Target, a DUF2384 domain-containing protein from Burkholderiales: MPNISFSPEILNDFDGLIDYLRDPMQGMLALSPKRFADVLGINLQTLAVQAHVHRNTVSRSPRSESVQRFLREALRILRAAFDHCGDIQQTIFWYRNAPLADFQYRTAEQLLVDGYSQDVVDYIERIELNRADMCLY

Starting nanobody: QVQLQESGGGLVQPGGSLRLSCAASGTAVSSIALGWYRQAPGKERELVASIFRSGLKSYAESVEGRFTISRDNVKNTLYLQMNSLKPEDTAMYYCRDRYGESWGQGTQVTVSS

The site combined helical target residues (Tyr116, Gln118, Asp119, Asp122, Tyr123, Arg126) with loop residues (Asp102, Phe103, Gln104). The nanobody met it through CDR2 (Phe52, Arg53, Ser54, Leu56, Ser58) and CDR3 (Asp97, Arg98, Tyr99), numbered sequentially along the chain. Every structure and binding outcome here was computed rather than measured. The starting nanobody served as the first lead.

## Trial 1: positions 53 and 54

After Arg53→Asn/Ser54→Gly, predicted affinity was far lower, and no reliable binding pose emerged. Arg53 had formed a salt bridge with target Asp122, while Ser54 had hydrogen-bonded to target Asp119. Asparagine lacks the charge and glycine the hydroxyl, so either loss could have mattered.

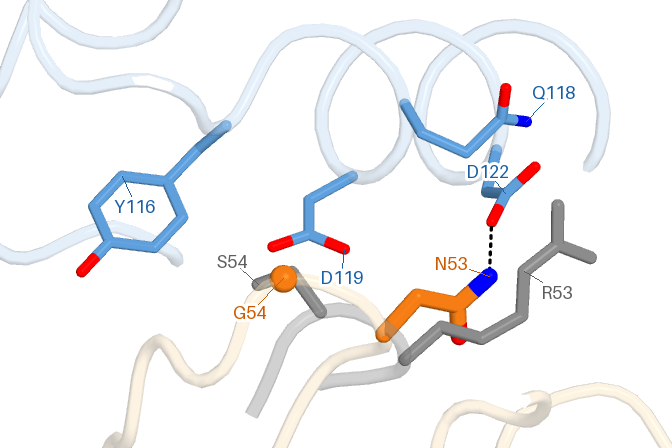
Arg53→Asn/Ser54→Gly beside target Asp119 and Asp122, with old side chains gray, new ones orange and target residues blue. Dashes in these pictures mark polar contacts in a single prediction; only those that persist from model to model count as bonds in the text.

## Trial 2: positions 56 and 99

With Leu56→Tyr/Tyr99→Phe present, the modelled hold stayed about the same. Tyr56 kept leucine's packing on target Phe103 and Tyr116, reached Arg106 and Leu111, and hydrogen-bonded to Gln104 and the Phe103 backbone. Phe99 retained target Arg126 but lost Tyr123. Gains and losses may have cancelled, and neither mutation was kept.

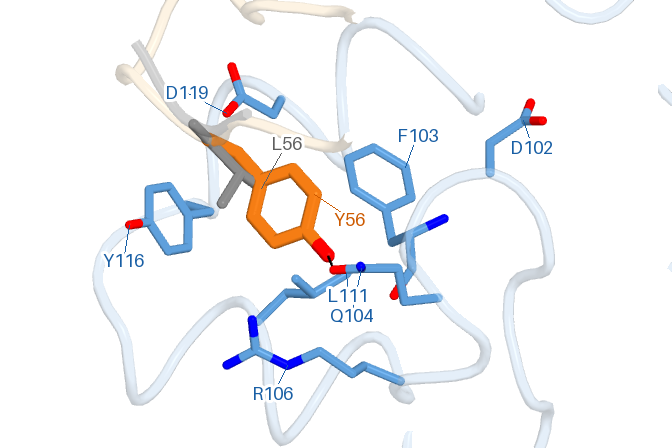
Leu56→Tyr near target Phe103, Gln104 and Tyr116.

## Trial 3: positions 54 and 58

The Ser54→Ile/Ser58→Phe form was predicted to grip far less tightly and could not be placed with confidence. Isoleucine cannot replace serine's side-chain hydrogen bond to target Asp119, and phenylalanine may have been too bulky where Ser58 had rested against target Gln104.

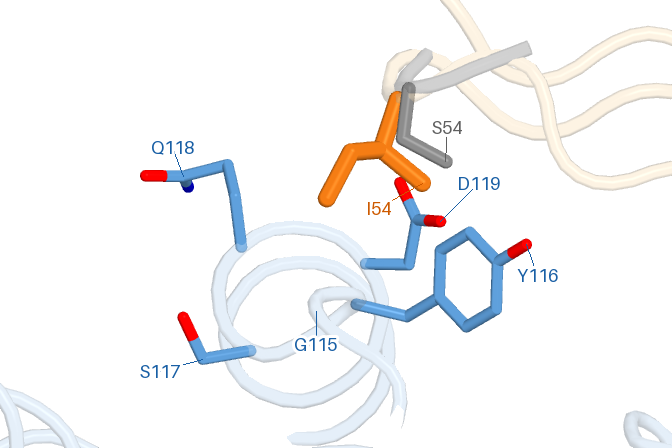
Ser54→Ile laid onto the earlier pose, near target Tyr116 and Asp119.

## Trial 4: positions 53 and 100

The modelled complex bearing Arg53→Tyr/Gly100→Thr was much looser than with the current lead, and its geometry was uncertain. Tyrosine offered target Asp122 no positive charge. Gly100 had only grazed target Arg126, though threonine might also have constrained CDR3.

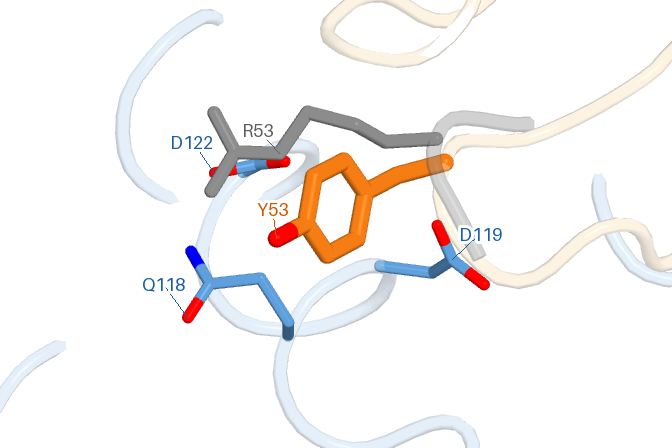
Arg53→Tyr near target Gln118, Asp119 and Asp122.

## Trial 5: positions 53 and 54

After Arg53→Val/Ser54→Leu, computed affinity fell sharply, leaving no trustworthy pose. Two hydrocarbon side chains replaced the polar partners of target Asp119 and Asp122. Covering carboxylates without compensating bonds is generally costly, a plausible explanation here.

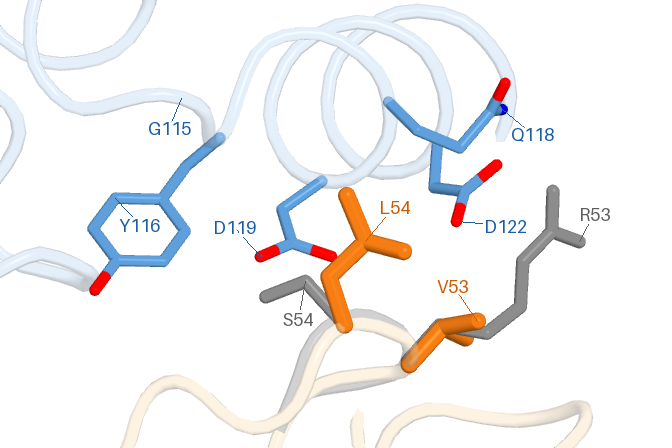
Arg53→Val/Ser54→Leu laid onto the earlier pose, near target Asp119 and Asp122.

## Trial 6: positions 53 and 98

With Arg53→Leu/Arg98→Asn present, the predicted hold loosened. Leu53 preserved the packing on target Gln118 and Asp122 and the backbone hydrogen bond to Asp119, but not the salt bridge. Asn98 made no lasting contact where arginine had paired with target Asp102, and Tyr99 lost its backbone bond to target Arg126. Packing apparently could not make up for these polar losses.

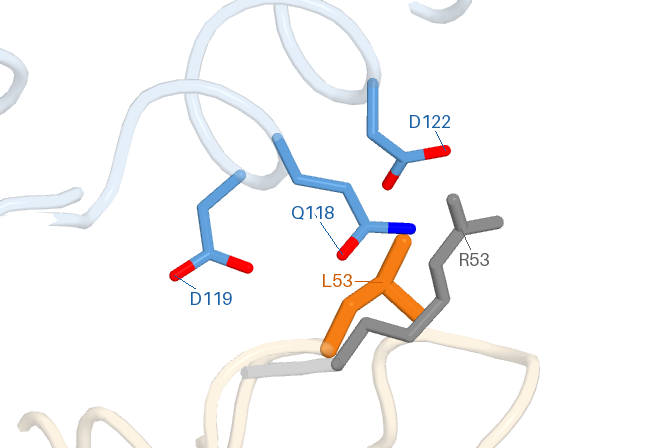
Arg53→Leu facing target Gln118, Asp119 and Asp122.

## Trial 7: positions 53 and 97

The Arg53→Ser/Asp97→Tyr form gripped far less tightly in the prediction, with no dependable pose. The mutations removed the charges that had paired with target Asp122 and Arg126, respectively, probably weakening both loops' attachment at once.

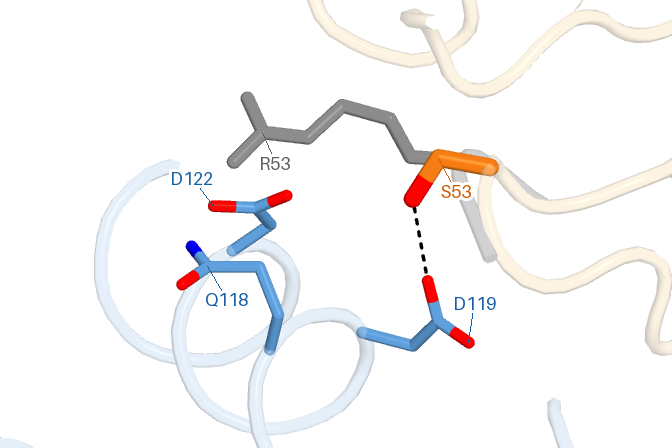
Arg53→Ser near target Gln118, Asp119 and Asp122.

## Trial 8: positions 54 and 99

The complex bearing Ser54→Thr/Tyr99→Arg was predicted to be much looser, and its arrangement was unresolved. Threonine retained a hydroxyl for target Asp119. Arginine seemed the likelier culprit, replacing a ring that had lain against target Tyr123 and Arg126 with a charge that could repel the latter.

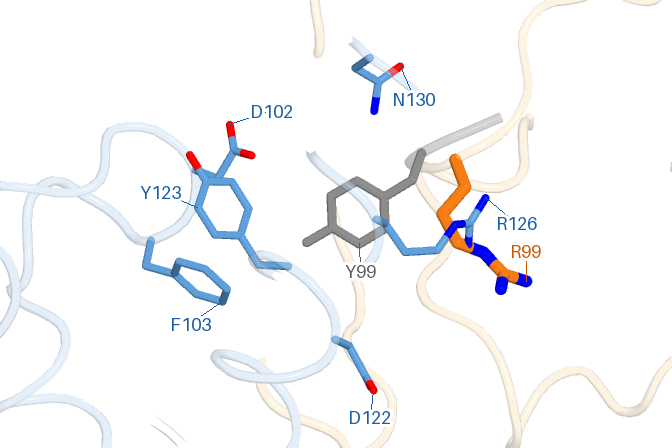
Tyr99→Arg laid onto the earlier pose, near target Tyr123 and Arg126.

## Trial 9: positions 52 and 53

After Phe52→Leu/Arg53→Lys, expected affinity was far lower, without a credible pose. Leucine removed the ring that had packed on target Phe103 and Asp119. Lysine kept the charge facing target Asp122, but is shorter than arginine and bonds differently. Preserving hydrophobicity and charge was apparently not enough.

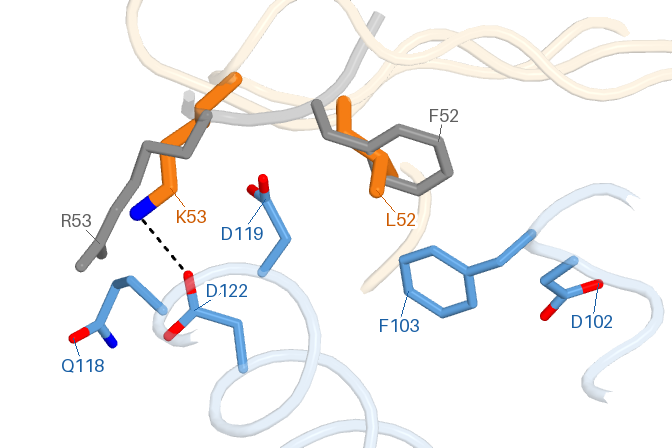
Phe52→Leu/Arg53→Lys near target Phe103, Asp119 and Asp122.

## Trial 10: positions 54 and 99

With Ser54→Met/Tyr99→Asn present, the modelled hold loosened greatly and placement became uncertain. Methionine had no hydroxyl for target Asp119, and asparagine lacked the broad aromatic face that had met target Tyr123 and Arg126. Either could have been responsible.

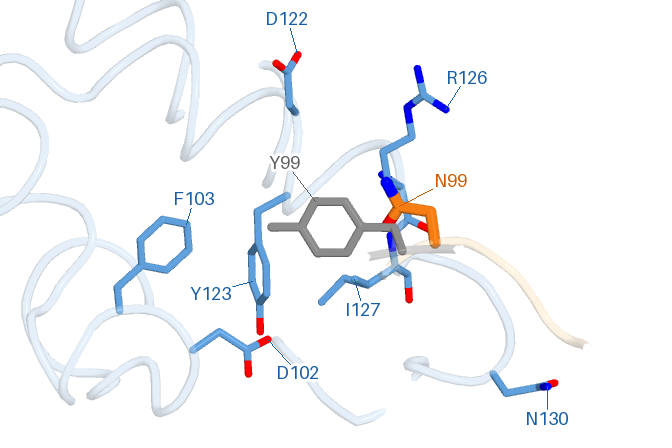
Tyr99→Asn near target Tyr123 and Arg126.

## Trial 11: positions 54 and 59

The Ser54→Leu/Tyr59→Pro form was predicted to grip much more weakly and gave no convincing pose. Leucine again removed the hydroxyl serving target Asp119. Tyr59 had only brushed target Gln104, but proline could have distorted the strand leaving CDR2.

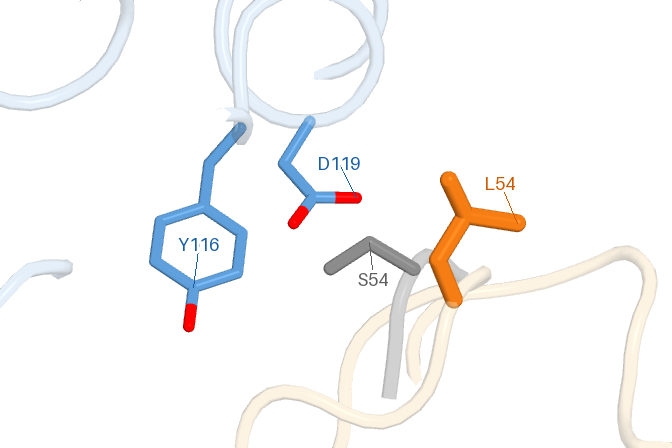
Ser54→Leu laid onto the earlier pose, near target Tyr116 and Asp119.

## Trial 12: positions 52 and 54

The complex bearing Phe52→Tyr/Ser54→Thr was predicted to be tighter, making this the current lead. Tyr52 kept the packing on target Phe103 and Asp119 and added a hydrogen bond to the Asp102 backbone. Thr54 preserved serine's contact with target Tyr116 and both hydrogen bonds to Asp119, while newly packing against that aspartate. Arg53 also gained a hydrogen bond to target Gln118. Each mutation added a small group while keeping the existing chemistry, which may explain their joint benefit.

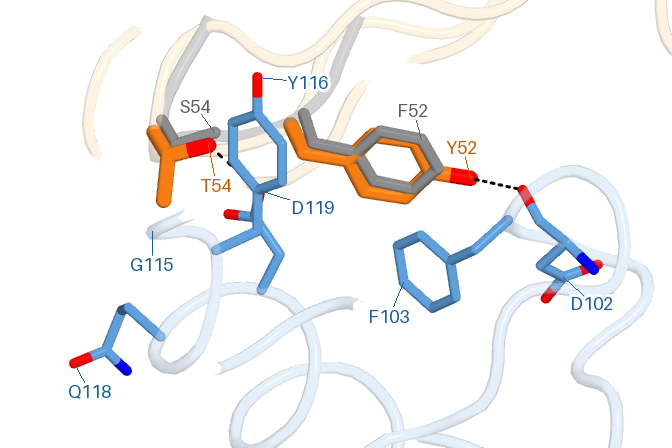
Phe52→Tyr/Ser54→Thr beside target Asp102, Phe103, Tyr116 and Asp119.

## Trial 13: positions 53 and 56

After Arg53→Leu/Leu56→Gly, predicted affinity dropped far below the current lead's, with no reliable pose. Leucine could not reproduce arginine's side-chain bonds to target Gln118 and Asp122, and glycine removed the side chain covering target Phe103 and Tyr116. Leu53 had allowed a pose in trial 6, suggesting that the loss at 56 contributed.

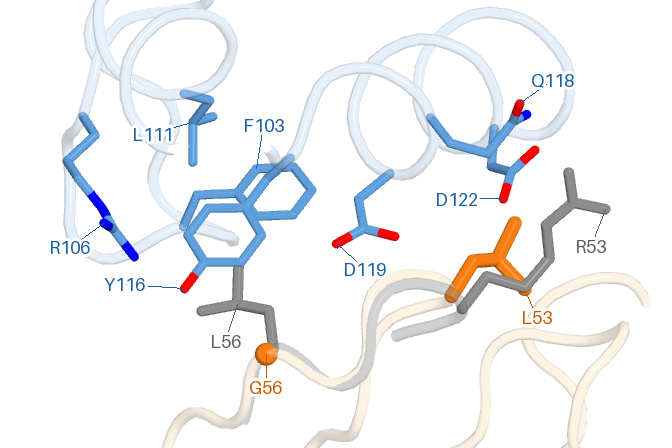
Arg53→Leu/Leu56→Gly laid onto the earlier pose, near target Phe103, Tyr116 and Asp122.

## Trial 14: positions 58 and 100

With Ser58→Val/Gly100→Asn present, the computed hold was essentially unchanged, and neither mutation was kept. Val58 packed on target Gln104, which serine only skimmed in the current lead, while Asn100 found no stable partner. Arg53's bond to target Gln118 and Asp97's salt bridge to target Arg126 disappeared, perhaps offsetting the added packing.

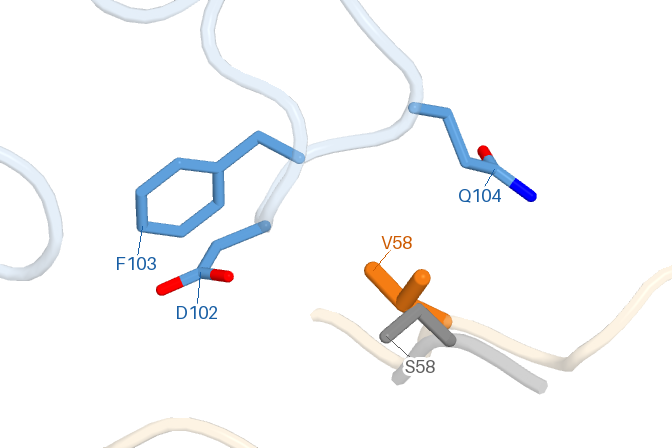
Ser58→Val near target Asp102, Phe103 and Gln104.

## Trial 15: positions 57 and 58

The Lys57→Thr/Ser58→Ile form was predicted to grip more tightly and became the current lead. Ile58 packed against target Phe103 and Gln104, where serine had made only glancing contact with the loop. Neither residue at 57 engaged the target consistently, so the added nonpolar surface at 58 was the likelier cause, although it was not tested alone.

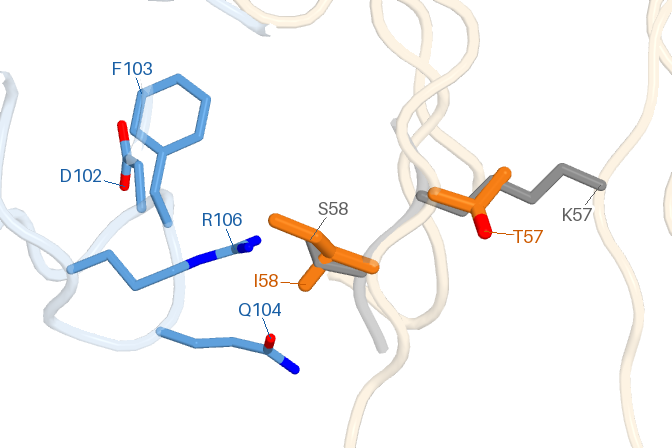
Lys57→Thr/Ser58→Ile near target Phe103 and Gln104.

## The resulting design

The best design carried Phe52→Tyr/Ser54→Thr/Lys57→Thr/Ser58→Ile and was predicted to bind far better than the start, with a confidently modelled interface. That model no longer showed the hydrogen bonds from Tyr52 to target Asp102, Arg53 to target Gln118, or Tyr99 to target Arg126, so these deserve less weight.

Final nanobody: QVQLQESGGGLVQPGGSLRLSCAASGTAVSSIALGWYRQAPGKERELVASIYRTGLTIYAESVEGRFTISRDNVKNTLYLQMNSLKPEDTAMYYCRDRYGESWGQGTQVTVSS

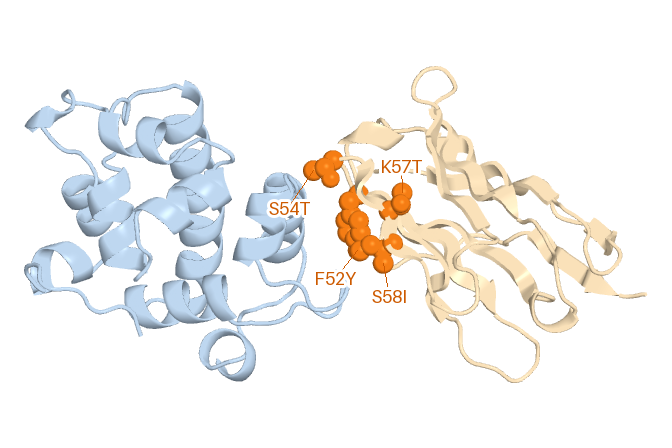
The whole final complex, with the target pale blue, the binder pale orange and the mutated side chains as orange spheres.

## What the target wants

The predictions favored three salt bridges: binder Arg53 to target Asp122, binder Asp97 to target Arg126, and binder Arg98 to target Asp102. They also favored a small hydroxyl-bearing residue at binder position 54, serine or threonine, to bond with target Asp119.

Around these polar anchors, the models preferred an aromatic ring at binder position 52, leucine or tyrosine at 56 and isoleucine at 58, all against target Phe103. At binder position 99 they preferred an aromatic ring against target Arg126, with tyrosine also reaching Tyr123.

They disfavored replacing binder Arg53, even with lysine, removing the hydroxyl at 54, stripping the side chain from 56, or putting arginine or asparagine at 99. Because mutations always came in pairs, these preferences are inferences, best supported at positions 53 and 54.